Q: The target is a DUF1508 domain-containing protein from Gammaproteobacteria.

Target sequence: MVMFWPVQQELNCINGDGSILGKIQFDAKHNTYVFSADNEQVVLSASEDASIKQKLAKLVSGHEIIPMQDDD

Starting antibody Fv, numbered sequentially along each chain: VH: QITLKESGPTLVKPTQTLTLTCSFSGFSLLFDIYDVGWIRQPPGKALEWLALIDVLDKPSHTTSLKTRLTISKDTSKNQVVLTMTNMDPVDTATYYCARLDIPIITKVLYDMIWGQGTTVTVSS VL: ELVLTQPPSVSAAPGQKVTISCSGSSSKMRSLAISWYQQLPGTAPKLLIYDNNKRRSGIPDRFSGSKSGTSATLGITGLQTGDEADYYCGTYDSSVSGMVFGGGTELTVL

Co-folded model of the target and the binder:
Amino acid sequence: MVMFWPVQQELNCINGDGSILGKIQFDAKHNTYVFSADNEQVVLSASEDASIKQKLAKLVSGHEIIPMQDDD
Amino acid sequence: QITLKESGPTLVKPTQTLTLTCSFSGFSLLFDIYDVGWIRQPPGKALEWLALIDVLDKPSHTTSLKTRLTISKDTSKNQVVLTMTNMDPVDTATYYCARLDIPIITKVLYDMIWGQGTTVTVSS
Amino acid sequence: ELVLTQPPSVSAAPGQKVTISCSGSSSKMRSLAISWYQQLPGTAPKLLIYDNNKRRSGIPDRFSGSKSGTSATLGITGLQTGDEADYYCGTYDSSVSGMVFGGGTELTVL
Repeated sequence: MVMFWPVQQELNCINGDGSILGKIQFDAKHNTYVFSADNEQVVLSASEDASIKQKLAKLVSGHEIIPMQDDD
Repeated sequence: QITLKESGPTLVKPTQTLTLTCSFSGFSLLFDIYDVGWIRQPPGKALEWLALIDVLDKPSHTTSLKTRLTISKDTSKNQVVLTMTNMDPVDTATYYCARLDIPIITKVLYDMIWGQGTTVTVSS
Repeated sequence: ELVLTQPPSVSAAPGQKVTISCSGSSSKMRSLAISWYQQLPGTAPKLLIYDNNKRRSGIPDRFSGSKSGTSATLGITGLQTGDEADYYCGTYDSSVSGMVFGGGTELTVL
């Protein structure tokens, strides 16, 4: 038996000033999480880079999950 | 005061499997932000890259040794483990582990902290 | 596959300047950032220069790096006897998720 589920999982990555740095999405093709910068001009501070890497590590290990998107 | 320390056998016979452990003090591998790699150096010769395990626990291995190498992370022991099968006298070297800081967008090495190294002799 | 080539040895007197070259075998090196490492006798390597020309914290400014095309250069001014070591260039290549090192250069201070 084969079952197929659509999976939509993403987080916006926003800095302290409210600027969007990029997003984290579940890549169902490779069964992992991927960060994509918002555009080619995005430059991460050392602390922003560390925070995004740590979030990815928690998601990949299963210690955190991306919440289901709210329909409201 | 971050340190890395390699440990394992100093003498291995040809055909045996070598297992090396890199132990970390001063930081935790759980949810770490650094890649960990292994490098070797035969006596009097150049540095040779072996393998890496990234922040997402994805391994990579130098092409010439890919079938002989396994790298894994054990967060419960705060260790990275390198296994190398079918050892030969030409594999006699000092083996180093290292911690790499590679930013996620630029992919440019920003820092590298080396362990002290452990010498492995492969002899009958 | 990228190969980094260095001269086997260089020498100069105390107080002088020396340069160590690192030549890449392919145009891939144009897009890669070069790092430089010092290995004192009997010790592990340590990072001196990253991202072609940036000094690691604590490295004196008499160490410098540059890169042009497929060639990179480590410069050392005001040579001291304590600078006698092997020097390696290297680069992280994200396409293979691994480091490439040069063959190393033995610096002798006469």

All structures, and all verdicts on whether binding improves, declines or holds, are computed rather than measured.

What happens with VH F31M+I105R?

A: F31 in CDR-H1 lies against target Q54, K58 and H63, with a backbone hydrogen bond to Q54, while I105 in CDR-H3 rests on target F35, V42 and L44. The pair gives a predicted loss, so the start remains the template. The variant cannot be placed reliably. Arginine probably suits that hydrophobic patch poorly, but neither edit is isolated.

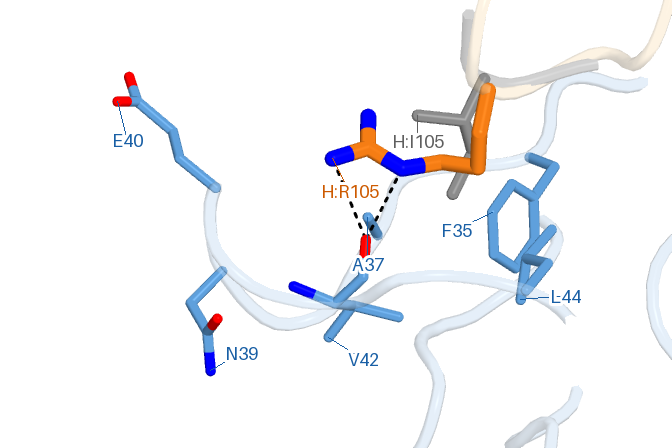
VH I105R near target F35, V42 and L44, with the old side chain gray, the new one orange and target residues blue. In every panel, a dashed line is a polar contact in that particular model; the discussion ignores those that don't recur across predictions.

Q: What about VH I33E?

A: This CDR-H1 isoleucine touches target A50 and K53 and makes a backbone hydrogen bond to K53. Predicted affinity falls sharply. No dependable structure emerges, but burying a carboxylate may cost more than the nearby lysine repays.

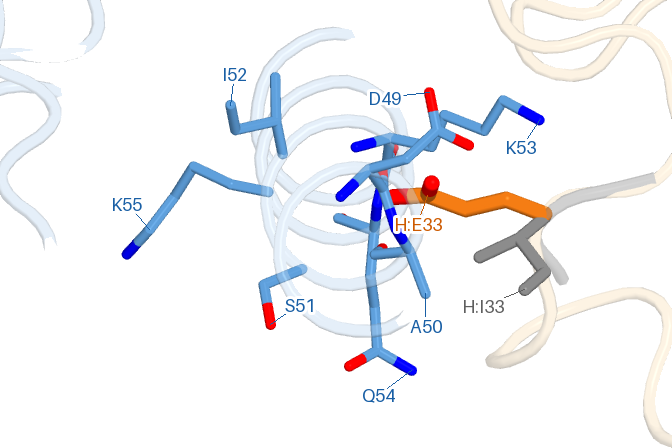
VH I33E laid onto the template's pose, near target A50, K53 and Q54.

Q: And VH F31L, replacing the ring that meets target Q54, K58 and H63?

A: Predicted binding is about the same, and the template stays. Leucine keeps only the backbone hydrogen bond to Q54, suggesting that the ring's packing adds little.

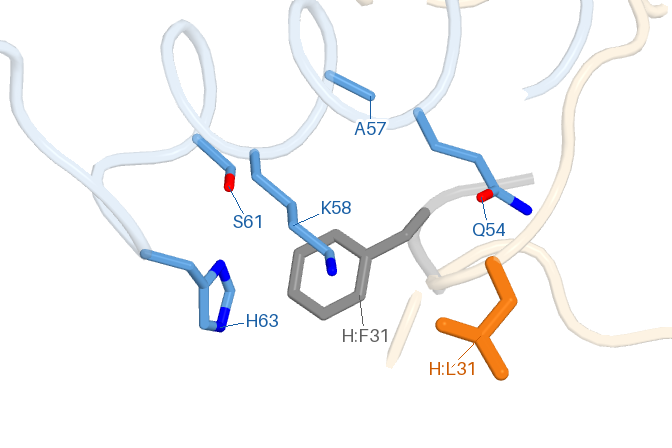
VH F31L beside target Q54, K58 and H63.

Q: What does VH P103S do?

A: This CDR-H3 proline only grazes target D49 and K53. The modelled interaction gets weaker, and the new contacts are uncertain. Proline restricts the backbone, so it may hold the loop in shape for its neighbours.

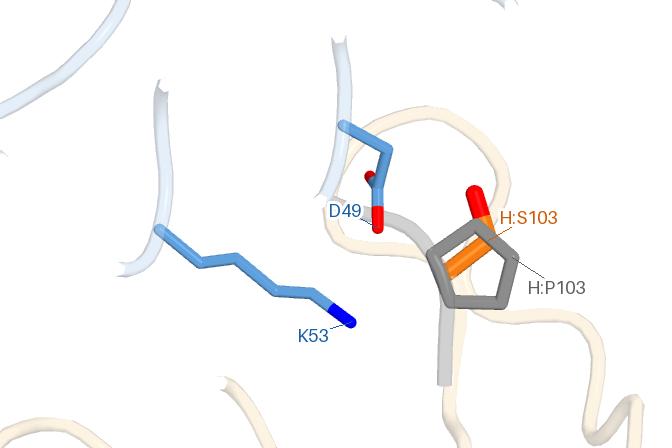
VH P103S overlaid on the template's pose, with target D49 and K53.

Q: How does VH I104V fare, next door?

A: I104 sits against target F35 and K53, with a backbone hydrogen bond to D49. The predicted loss is large, and no trustworthy pose results. Valine is just one carbon smaller, which suggests a demanding hydrophobic fit.

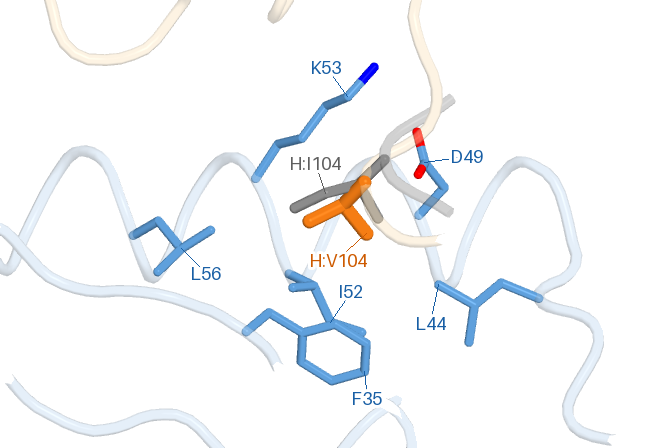
VH I104V among target F35, D49 and K53.

Q: What about VH I33P, where isoleucine meets target A50 and K53?

A: Predicted affinity holds, and the edit is not kept. Proline lies against target K53 and Q54 without the hydrogen bond. VH L30 picks up target H63 and VH D57 picks up V60, while VH F31 stops packing against Q54 and H63. These shifts may cancel out, with a nonpolar residue still covering the helix.

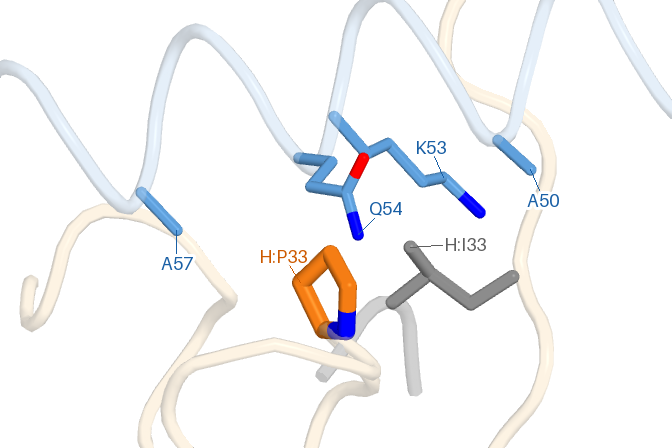
VH I33P beside target A50, K53 and Q54.

Q: And VH Y110R?

A: This CDR-H3 tyrosine has no lasting contact with the target. The edit brings a predicted gain, and the variant becomes the template. Arginine forms a salt bridge with target D49, which probably outweighs its closeness to the positive K53.

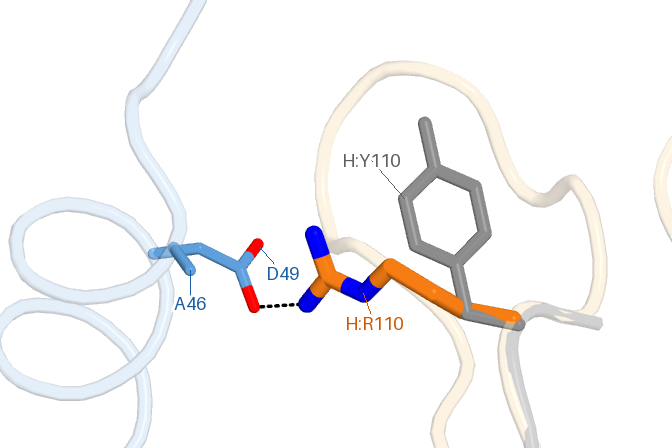
VH Y110R with target A46 and D49.

Q: What comes of VH V55F?

A: The valine, in CDR-H2, just brushes target A57. The modelled interaction gets stronger, so V55F joins Y110R in the template. The ring reaches target K53 and L56, and covering their nonpolar carbons likely explains the gain, even though VH F31 loses its contacts with Q54 and K58.

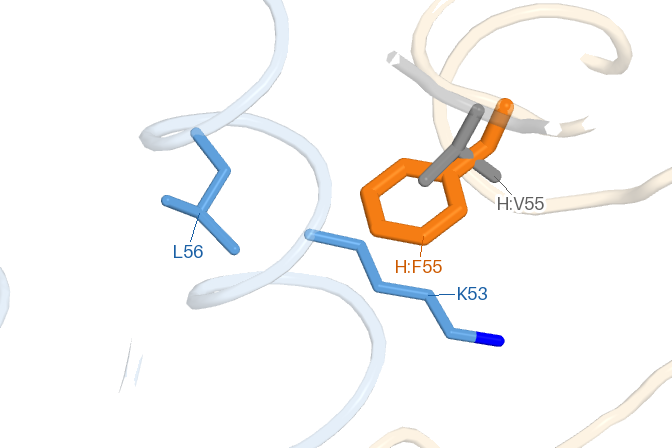
VH V55F beside target K53 and L56.

Q: What about VH I104N, at the isoleucine facing target F35, D49 and K53?

A: Predicted affinity falls steeply. Asparagine retains the backbone bond to D49 and the K53 contact but loses F35, and VH I105 comes away from target A37 and V42. A polar amide seems a poor partner for that aromatic ring.

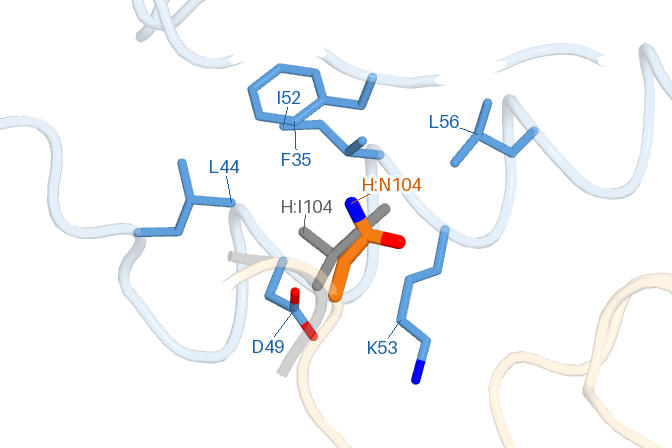
VH I104N among target F35, D49 and K53.

Q: And VH F55D, replacing the ring on target K53 and L56?

A: That gives a large predicted loss. Aspartate only skims target K53 and A57, although VH F31 gains A57, K58 and H63. This spot apparently needs nonpolar bulk more than a charge opposite to the lysine's.

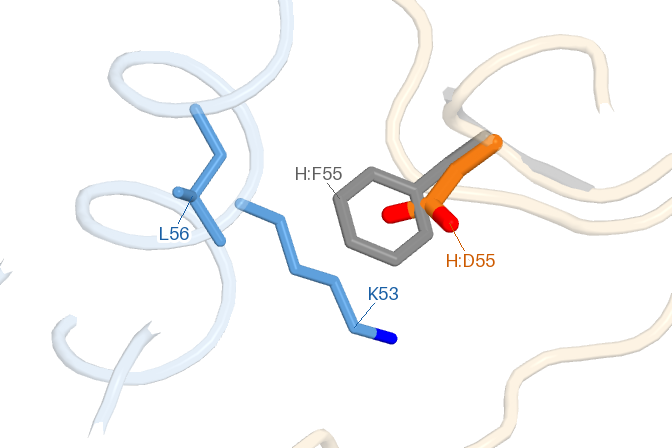
VH F55D beside target K53 and L56.

Q: How does VH I33A+L56S do?

A: In this template, VH I33 covers target A50, K53 and Q54, and VH L56 in CDR-H2 covers target L56, A57 and V60. The modelled interaction gets much weaker. Alanine loses A50 and the backbone bond to K53, serine hardly reaches V60, and VH I105 loses target A37 and V42. Reduced hydrophobic coverage is the likely cause, though each edit's share is unknown.

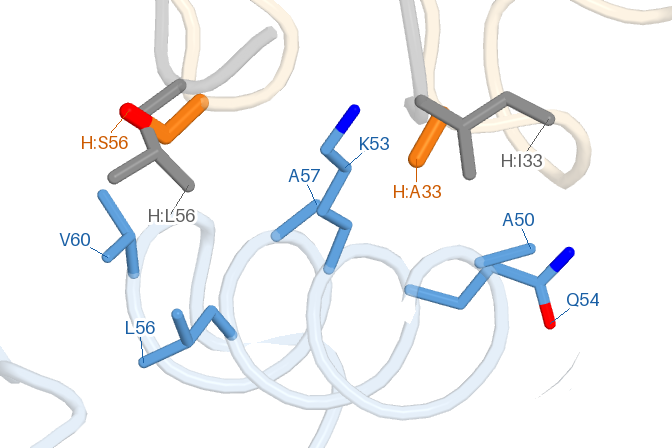
VH I33A+L56S with target A50, K53, Q54, L56, A57 and V60.

Q: What does VH I104K do, where isoleucine rests on target F35 and K53?

A: A large predicted loss follows, with no reliable placement. Lysine would presumably bring a positive charge into a hydrophobic site beside another lysine.

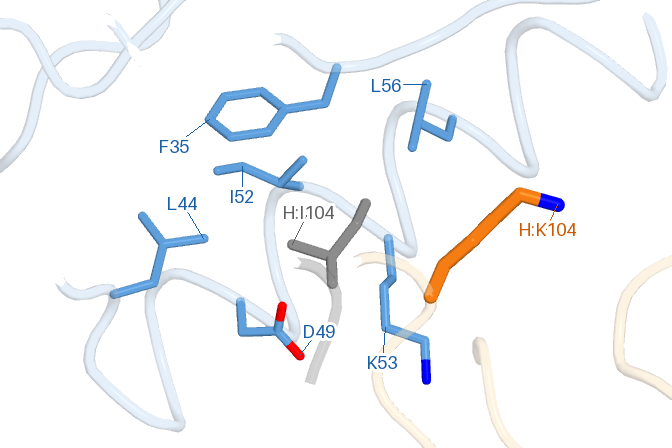
VH I104K among target F35, D49 and K53.

Q: What about VH F55W+I102Q?

A: F55 contacts target K53 and L56, and I102 in CDR-H3 makes a backbone hydrogen bond to K53. Predicted affinity falls. Glutamine keeps that bond. Tryptophan lies on K53 and hydrogen bonds to its backbone but loses target L56. Elsewhere, VH I105 loses target A37 and V42, while VH F31 gains K58 and H63. The larger ring may fit less well, but glutamine could also be responsible.

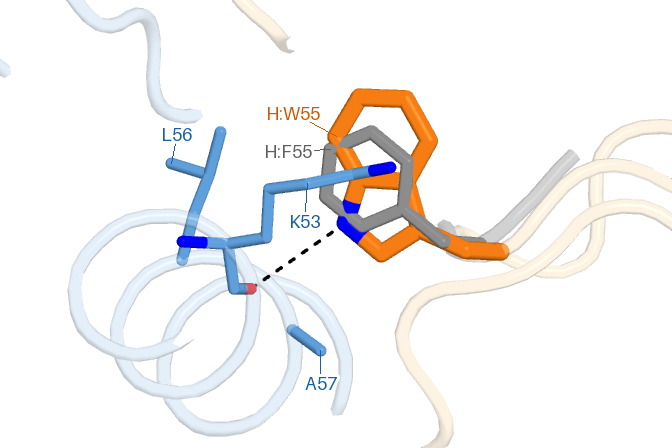
VH F55W beside target K53, L56 and A57.

Q: And VH D32T+V108T?

A: D32 in CDR-H1 leans on target Q54 and A57, while V108 in CDR-H3 makes no consistent contact. Predicted affinity rises, and both edits enter the template. VH T32 only grazes A57, T108 still has no regular partner, and VH F31 regains target K58 and H63. Weaker variants regain those too, so the contacts do not explain the gain or show which edit supplies it.

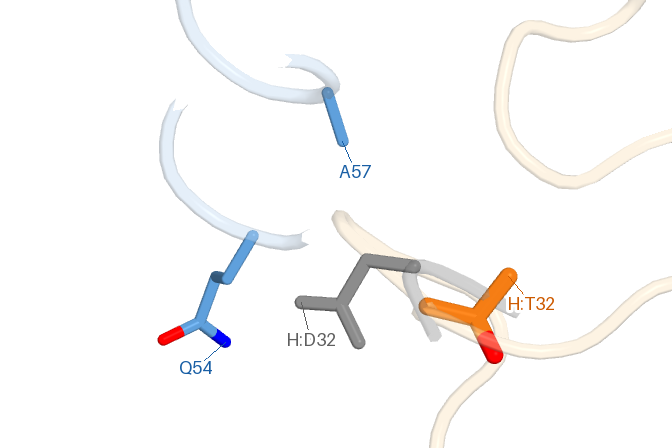
VH D32T near target Q54 and A57.

Q: What happens with VH I102D, at the residue with a backbone bond to target K53?

A: The modelled interaction becomes far weaker, and the pose is uncertain. Aspartate might disturb the loop, or add unwelcome negative charge where VH D101 already sits near target D49.

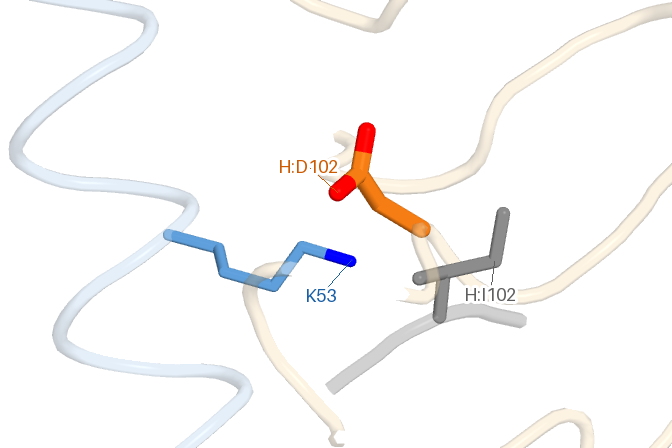
VH I102D laid onto the template's pose, beside target K53.

Q: How about VH F31S+L56I?

A: VH F31 now touches target K58 and H63, and VH L56 touches target L56, A57 and V60. The result is a predicted loss. Serine merely brushes target Q54, and isoleucine keeps A57 and V60 but loses target L56, though VH D101 gains a salt bridge to K53. Lost packing at either position could account for it.

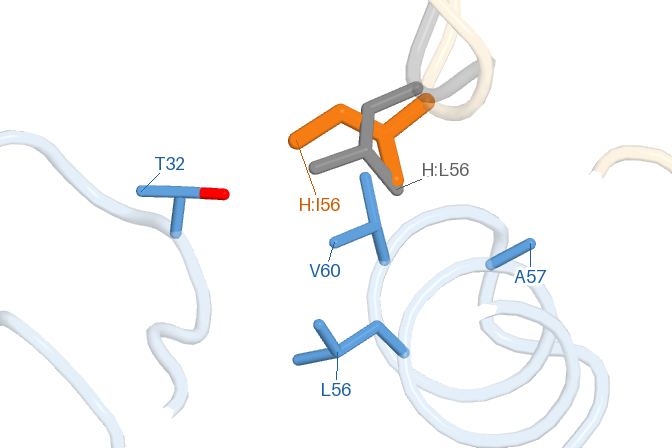
VH L56I beside target L56, A57 and V60.

Q: And VH Y34F+M112I?

A: Neither Y34 in CDR-H1 nor M112 in CDR-H3 steadily touches the target. Predicted binding is essentially unchanged, and the template stays. The replacements make no steady contact either, probably why these mild edits are tolerated.

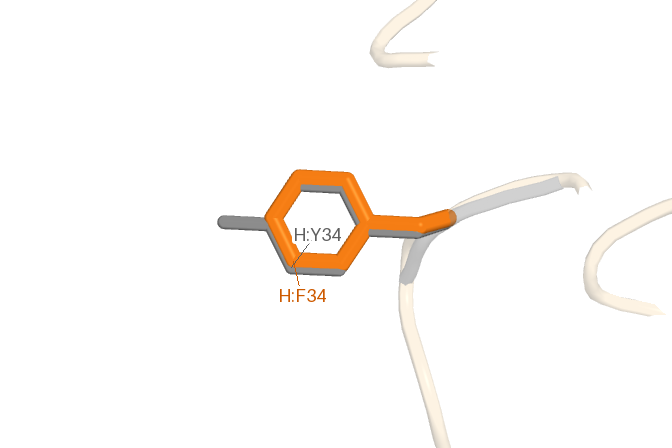
VH Y34F, with no target residue close enough to draw.

Q: What does VH F55E+R110H do?

A: F55 lies on target K53 and L56, and R110 pairs with target D49. Predicted affinity falls a long way. Glutamate scarcely meets K53 and A57, and histidine has no stable contact, although VH D101 gains a salt bridge to K53. Losing the ring and the D49 pairing probably both matter, in line with the single edits at these positions.

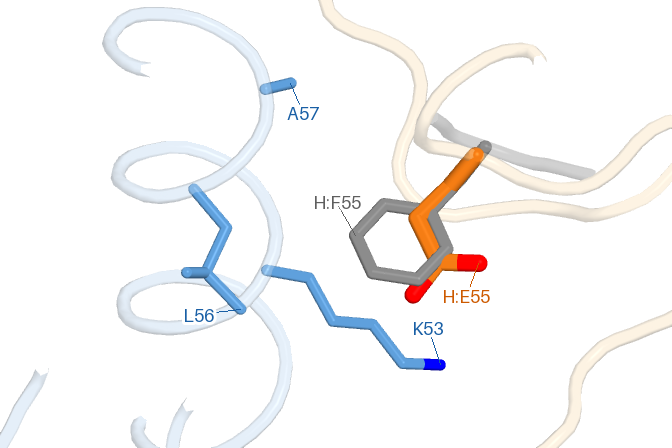
VH F55E beside target K53, L56 and A57.

Q: Which design ranks best overall?

A: The template carrying VH D32T+V55F+V108T+Y110R, with VL unchanged, shows a large predicted gain over the start and a confidently modelled interface.

Its sequence: VH: QITLKESGPTLVKPTQTLTLTCSFSGFSLLFTIYDVGWIRQPPGKALEWLALIDFLDKPSHTTSLKTRLTISKDTSKNQVVLTMTNMDPVDTATYYCARLDIPIITKTLRDMIWGQGTTVTVSS VL: ELVLTQPPSVSAAPGQKVTISCSGSSSKMRSLAISWYQQLPGTAPKLLIYDNNKRRSGIPDRFSGSKSGTSATLGITGLQTGDEADYYCGTYDSSVSGMVFGGGTELTVL

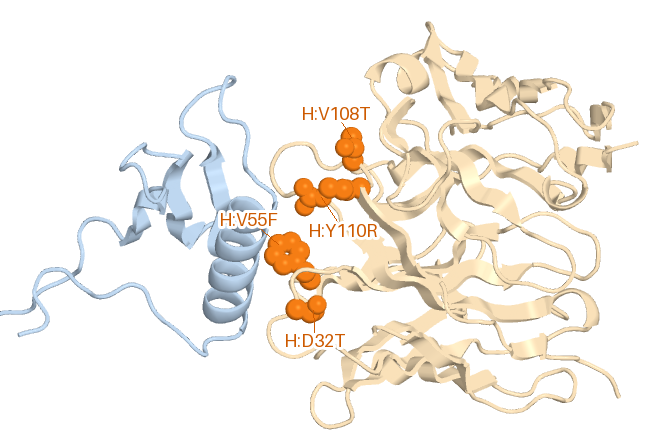
The whole complex, with the target pale blue, the binder pale orange and side chains that differ from the start as orange spheres.

Q: What does this target want from a binder?

A: The predictions favor nonpolar coverage by the VH loops. In CDR-H3, that means isoleucine at 104 against target F35 and K53, and at 105 against target F35, A37, V42 and L44, with VH I102 and P103 preserved. Along the target's helix, they favor phenylalanine at VH 55, leucine at VH 56, and isoleucine or proline at VH 33. Arginine at VH 110 adds a salt bridge to target D49, while VH 31 accepts leucine as well as phenylalanine.

They disfavor a smaller, polar or charged residue at VH 104, and acidic residues at VH 33, 55 or 102, however inviting the nearby target K53 looks.